The target is the phage tail fibre protein N-terminal domain-containing protein.

Target sequence: MSVEKNKNVIITKKAREKLVKARAGAIQLPKIAGMAFGNGGVEADGTVKPPIDTQNGLTNELFRKEVDGYSFPADTTCRYECTLAENELVGEEISEIGLYDEEGDIVCIKTFMRKGKDDDVEQTYTLDDIF

Starting nanobody, numbered sequentially along the chain: QVQLVESGGGLVQAGGSLRLSCAASGSISRVNIMGWYRQAPGKQREVVATSNIYGETNYADSVKGRFTISRDNDKNTVDLQMNNLKPEDTADYYCRALVLTRSKSWGYYWGQGTQVTVSS

Folding the sequences together gives this model.
Amino acid sequence: MSVEKNKNVIITKKAREKLVKARAGAIQLPKIAGMAFGNGGVEADGTVKPPIDTQNGLTNELFRKEVDGYSFPADTTCRYECTLAENELVGEEISEIGLYDEEGDIVCIKTFMRKGKDDDVEQTYTLDDIF
Amino acid sequence: QVQLVESGGGLVQAGGSLRLSCAASGSISRVNIMGWYRQAPGKQREVVATSNIYGETNYADSVKGRFTISRDNDKNTVDLQMNNLKPEDTADYYCRALVLTRSKSWGYYWGQGTQVTVSS
Repeated sequence: MSVEKNKNVIITKKAREKLVKARAGAIQLPKIAGMAFGNGGVEADGTVKPPIDTQNGLTNELFRKEVDGYSFPADTTCRYECTLAENELVGEEISEIGLYDEEGDIVCIKTFMRKGKDDDVEQTYTLDDIF
Repeated sequence: QVQLVESGGGLVQAGGSLRLSCAASGSISRVNIMGWYRQAPGKQREVVATSNIYGETNYADSVKGRFTISRDNDKNTVDLQMNNLKPEDTADYYCRALVLTRSKSWGYYWGQGTQVTVSS
């Protein structure tokens, strides 16, 4: 997000647009509602693919669900947590996640090396909204 | 509730073209991502092309330069123009859409599919 040198994390262009409008009083900033999961965060050879600054969505979104909750690990950081149940995304190789707001727009994106989802395990993901 | 209906499938000679169309209808508040997926006999379903509501598109490597996705947000339709078709493109093609229903929940919906056969 605004953290330097993490090329695999961005704030989307749509999210930045909403932030400037909300600061100006033109809109009310929509709340974070959930997390989206995809398998488009890597190249064919497995290399992690950094998101582009102008990107507004995951490369290949597979699934989305509401976050379990949030916490504030630092003054300008809100950490959101989302757990995939045993029966969710079974057999998929997850390599990208994002937070989505109540309007359904992705506000931030993180890409990473493929992580397989088995049918007998829950997986918990976190994503920080940092200013 | 929410229905996606595909059309435009059929039999075509290698090197030919086909245009698939999909319309979303029902209890819809907003449509975000729309896309096309395909499944050949004995294979897993794979993404072909997607388009989000802002016009950002993604294509499978195997179809880049040959297929073009387009959408009409007013009609909640998405089309797939398939050019220079190859026998490897033979599959059932499915439309998928991310929809906010009038009950305010986001979900993915699938069409029933349309068969494309490319003969050599």

Every structure and binding outcome here was predicted by computation, and none was measured.

## Variant 1: W106→Q

With W106→Q in the binder's CDR3, the modelled interface improved greatly. Tryptophan had rested against target E103 and G104. Glutamine instead hydrogen-bonded to target R64 and the D101 backbone and lay against target Y100. Binder L100 gained contact with target E103, although binder E56 lost a hydrogen bond to target N56. An amide can both donate and accept hydrogen bonds, which probably suited this polar patch. The variant became the running best.

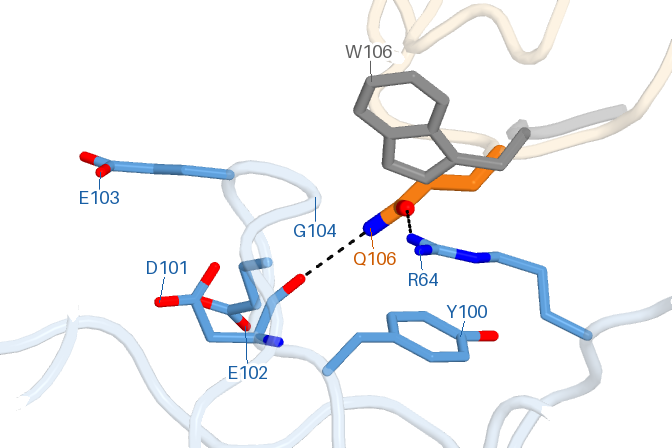
W106→Q near target R64, Y100 and D101 through G104, with the old side chain gray, the new one orange and target residues blue. These views use one predicted model apiece and draw its polar contacts as dashes; the discussion ignores those that don't recur across predictions.

## Variant 2: N58→K

The CDR2 substitution N58→K ranked far worse than the running best. Asparagine had only grazed target T59 and N60, whereas lysine hydrogen-bonded to the backbone of target L58. Binder E56 and R96 also gained hydrogen bonds, but E56 lost its hold on target Q55 and the backbone of N56 and G57. That loss may have outweighed the gains.

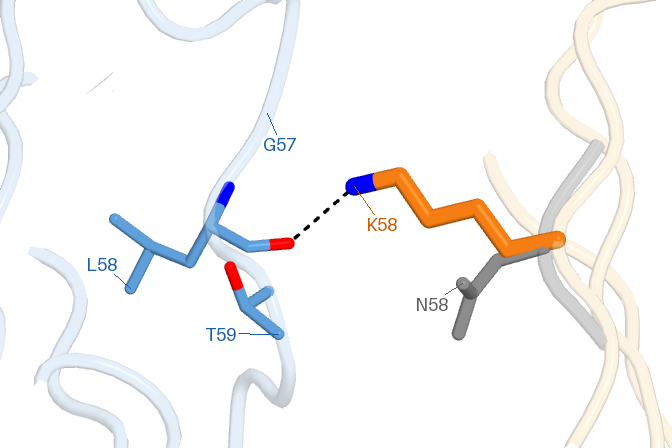
N58→K near target G57, L58 and T59, with the old binder laid onto the new pose.

## Variant 3: L98→E

L98→E, in CDR3, was predicted to destabilize the complex severely. Leucine had lain against target R64. Glutamate might seem a natural partner for arginine, but the variant could not be placed reliably on the target. The nonpolar stem of arginine can serve as a packing surface, and leucine's fit there may have mattered more than charge pairing.

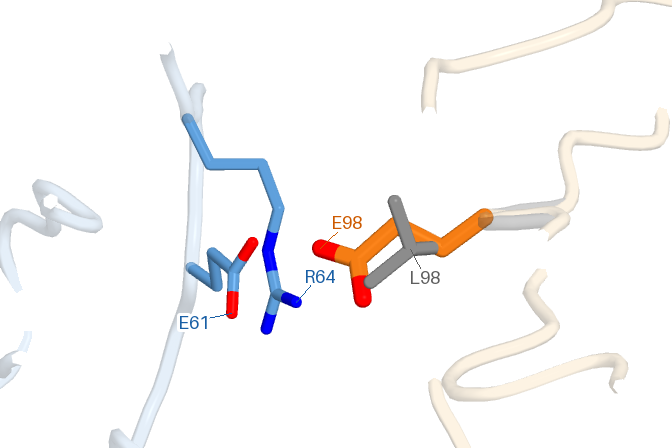
L98→E near target E61 and R64, with the variant laid onto the earlier design's pose.

## Variant 4: L98→Y

At the same position, L98→Y underperformed in silico by a wide margin. Leucine's contact with target R64 again gave way to an uncertain binding arrangement, so no new contacts could be assigned. Tyrosine offers ample nonpolar surface, but it is larger and flatter, suggesting that leucine's size and shape also counted.

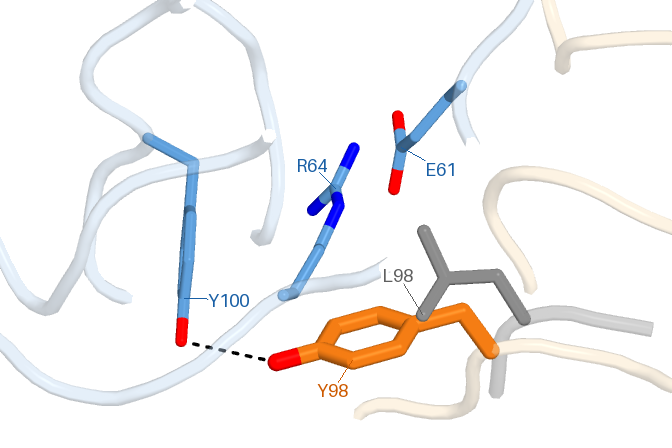
L98→Y near target E61, R64 and Y100.

## Variant 5: R30→H

The modelled interface deteriorated sharply with R30→H in CDR1. Arginine had formed a salt bridge with target D105 and a hydrogen bond to the target E103 backbone. With histidine, the prediction found no dependable way to dock the binder. Being shorter and mostly uncharged at neutral pH, histidine was probably a poor match for this acidic loop.

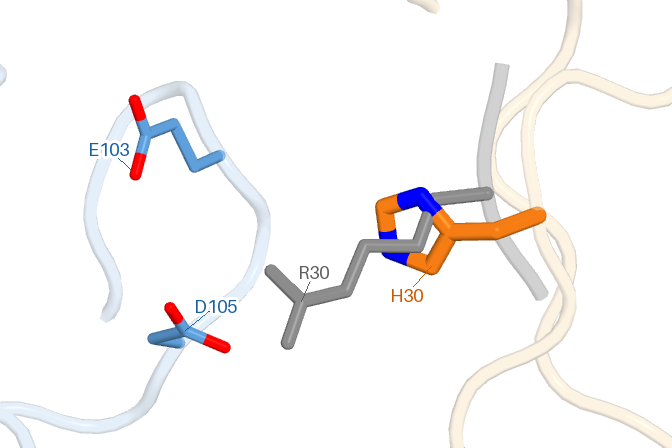
R30→H near target E103 and D105.

## Variant 6: N52→G

N52→G, in CDR2, ranked much worse. Asparagine had only brushed target G57, and glycine made no consistent contact. The larger change was at binder E56, which lost its packing against target Q55 and N56 and its hydrogen bond to the N56 backbone. Asparagine may therefore have helped hold CDR2 in shape.

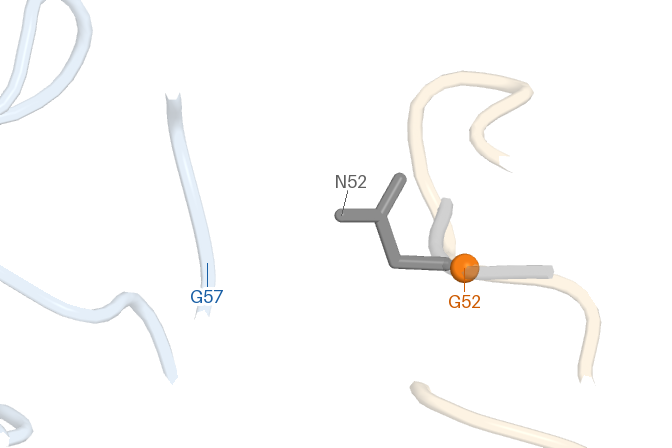
N52→G near target G57.

## Variant 7: R96→K

Although it kept the positive charge, R96→K in CDR3 underperformed badly in silico. Arginine had hydrogen-bonded to the backbone of target L62, which lysine scarcely reached. Binder E56 also lost contact with target Q55. Arginine's longer reach and broad guanidinium group seem to have mattered at this strand, beyond charge alone.

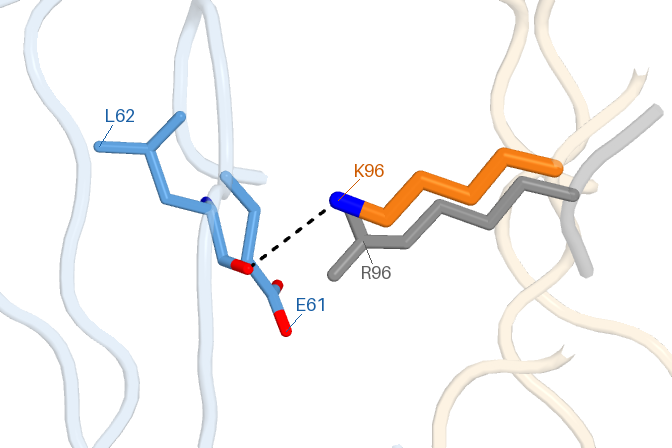
R96→K near target E61 and L62.

## Variant 8: L98→P

L98→P was predicted to destabilize the complex greatly. In place of leucine's contact with target R64, there was no trustworthy pose to inspect. Proline is short and restricts the backbone, so it may have distorted CDR3. Together with the glutamate and tyrosine variants, this suggested a preference for leucine's particular nonpolar shape.

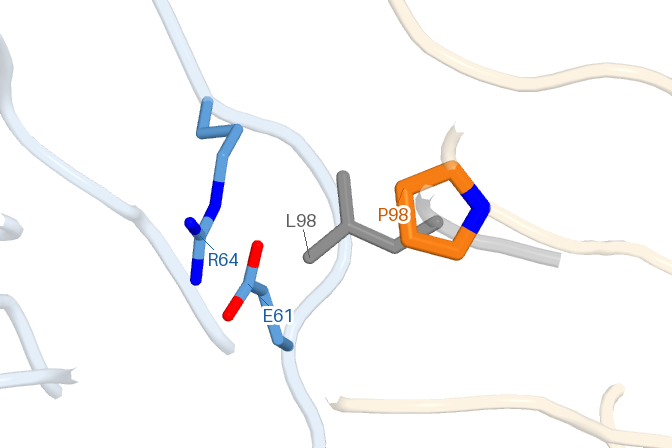
L98→P near target E61 and R64, with the variant laid onto the earlier design's pose.

## Variant 9: S105→K

The CDR3 substitution S105→K ranked better. Neither serine nor lysine made lasting contact with the target, so the contacts did not explain the gain. Long-range attraction to the acid-rich target surface was one possibility. The variant became the running best, carrying Q106 and K105 forward.

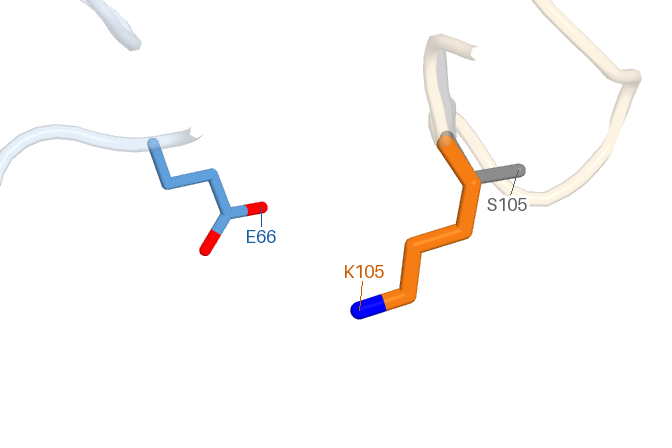
S105→K with target E66.

## Variant 10: N32→H

With N32→H in CDR1, the modelled interface improved. Asparagine had hydrogen-bonded to the backbone of target G104. Histidine bonded to the target E103 backbone instead and lay against G104 and D105. Its ring probably helped by covering more of the loop while still offering a hydrogen bond. H32 joined Q106 and K105 in the running best.

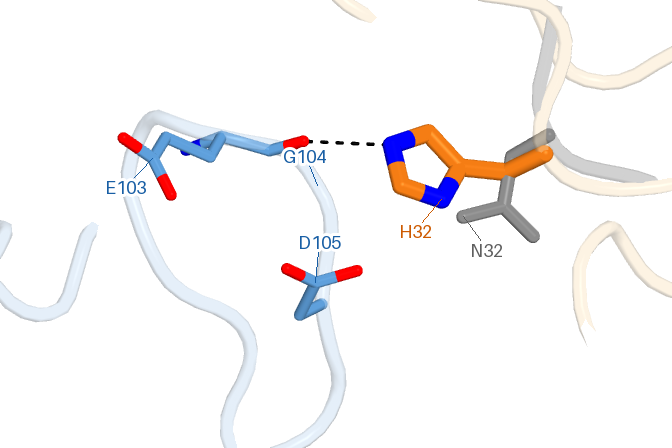
N32→H near target E103, G104 and D105.

## Variant 11: E56→Q

E56→Q, in CDR2, underperformed the running best in silico. Glutamate had nestled against target Q55 and N56 and hydrogen-bonded to the backbone of N56 and G57. Glutamine kept the N56 backbone bond and added one to the target T54 backbone, but gave up the packing and the G57 bond. A carboxylate accepts hydrogen bonds well from backbone NH groups, which may explain its better fit.

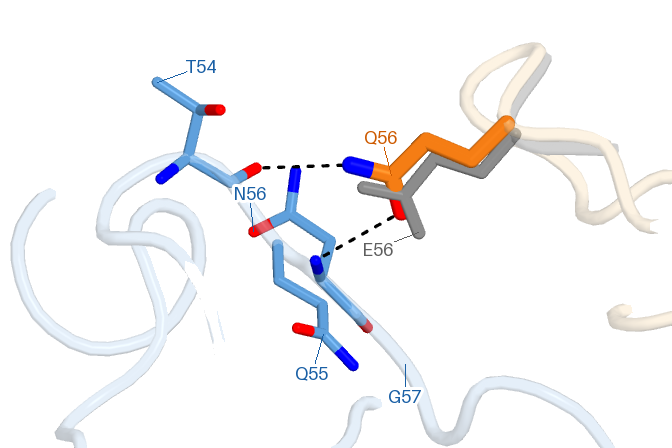
E56→Q near target T54, Q55, N56 and G57.

## Variant 12: N52→D

The modelled interface deteriorated with N52→D. Aspartate lacked even asparagine's faint contact with target G57, and interactions shifted elsewhere. Binder H32 gained a hydrogen bond to target D105, binder Y54 packed against D105, and binder R96 bonded to the target E61 backbone. However, binder R30 lost its salt bridge, and H32 lost its E103 backbone bond and its packing against D105. As with glycine, the cost appeared indirect, consistent with a supporting role for asparagine.

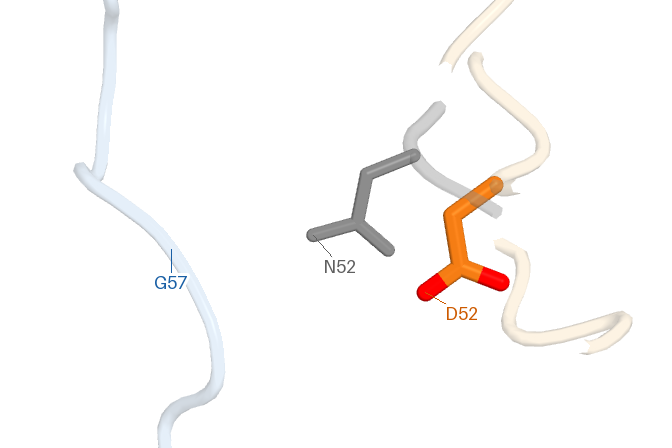
N52→D near target G57.

## Variant 13: Y54→L

Y54→L, in CDR2, was predicted to destabilize the complex strongly. Tyrosine had lain against target K14 and N56 while hydrogen-bonding to target D105. Leucine retained only the N56 contact, and binder E56 lost its packing against that residue and its backbone bonds to target N56 and G57. Lacking the ring and hydroxyl, leucine apparently could not bridge these separate parts of the target.

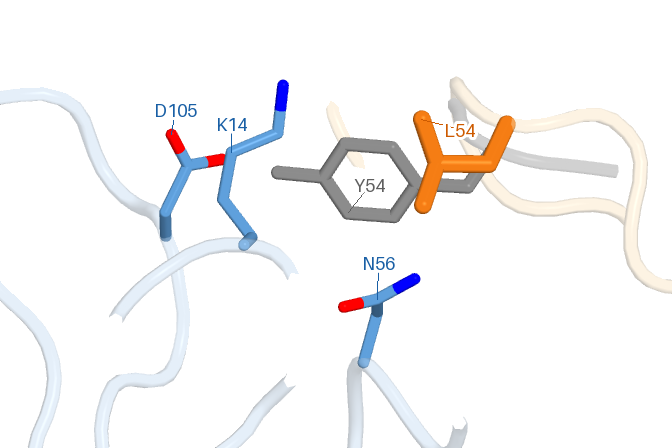
Y54→L near target K14, N56 and D105.

## Variant 14: I33→H

The CDR1 substitution I33→H ranked far worse. Isoleucine had sat against target E61, whereas histidine only skimmed E61 and R64. Binder H32 also lost its packing against target D105, and binder E56 lost its contacts with target N56. A flat, polar ring probably filled this space less well than a branched aliphatic side chain, unsettling nearby contacts.

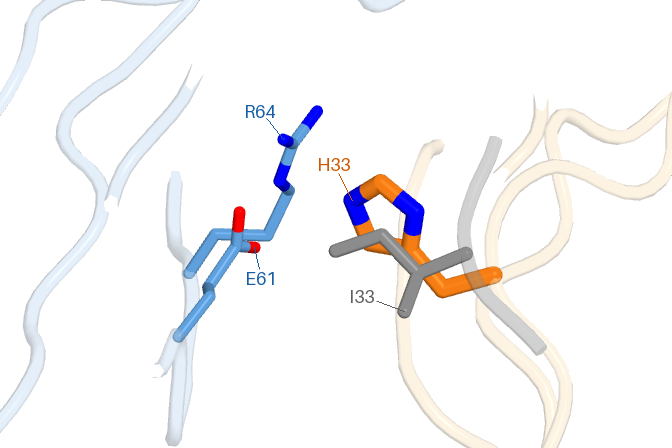
I33→H near target E61 and R64.

## Variant 15: L100→N

L100→N, in the binder's CDR3, underperformed in silico. Leucine had leaned against target E103, and asparagine exchanged that packing for a hydrogen bond to the same residue's backbone. Such a bond must compete with water and may have been worth less than the nonpolar contact it replaced.

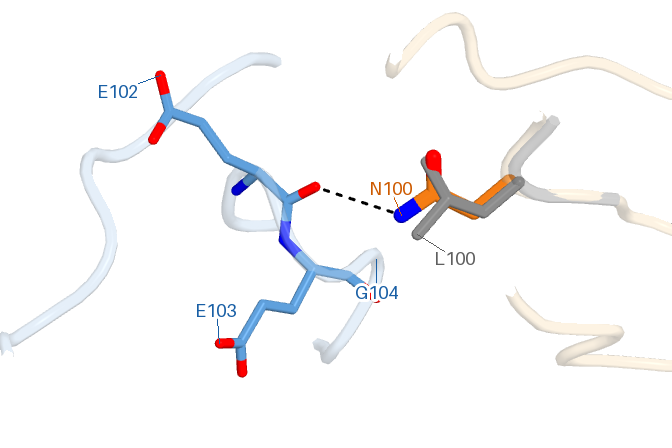
L100→N near target E102, E103 and G104.

## What the predictions favor

The best design overall was variant 10, combining W106→Q, S105→K and N32→H. It ranked far better than the starting nanobody, and its interface was predicted with confidence.

Final sequence: QVQLVESGGGLVQAGGSLRLSCAASGSISRVHIMGWYRQAPGKQREVVATSNIYGETNYADSVKGRFTISRDNDKNTVDLQMNNLKPEDTADYYCRALVLTRSKKQGYYWGQGTQVTVSS

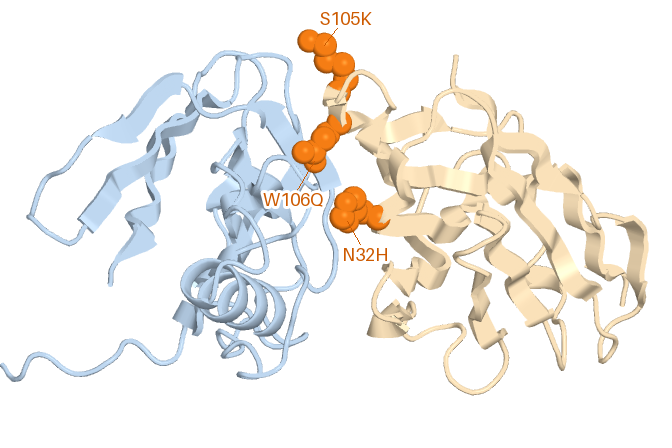
The final complex, with the target pale blue, the binder pale orange and side chains that differ from the start shown as orange spheres.

At the target's acidic E103–D105 loop, the predictions favor binder R30 for its salt bridge, H32 for hydrogen bonding with ring packing, and L100 for nonpolar contact. Binder Y54 links this loop to target K14 and N56 through its ring and hydroxyl.

Along target E61–R64, they favor aliphatic side chains at binder I33 and L98, an arginine at 96 to reach the L62 backbone, and an amide at 106 to engage R64 and the D101 backbone. Binder Y108 also contacts target E61 through F63, but was never varied.

At the target's Q55–G57 loop, they favor a carboxylate at binder 56, with asparagine retained at binder 52 and 58. Lysine is preferred to serine at binder 105, for reasons the contacts leave open.

The predictions argue against replacing binder L98, shortening R30 or R96, removing the ring of Y54, or making I33 or L100 polar. They also disfavor trading established packing for a new hydrogen bond at binder 56 or 100, and adding a positive charge at binder 58, despite the target's acidic surface.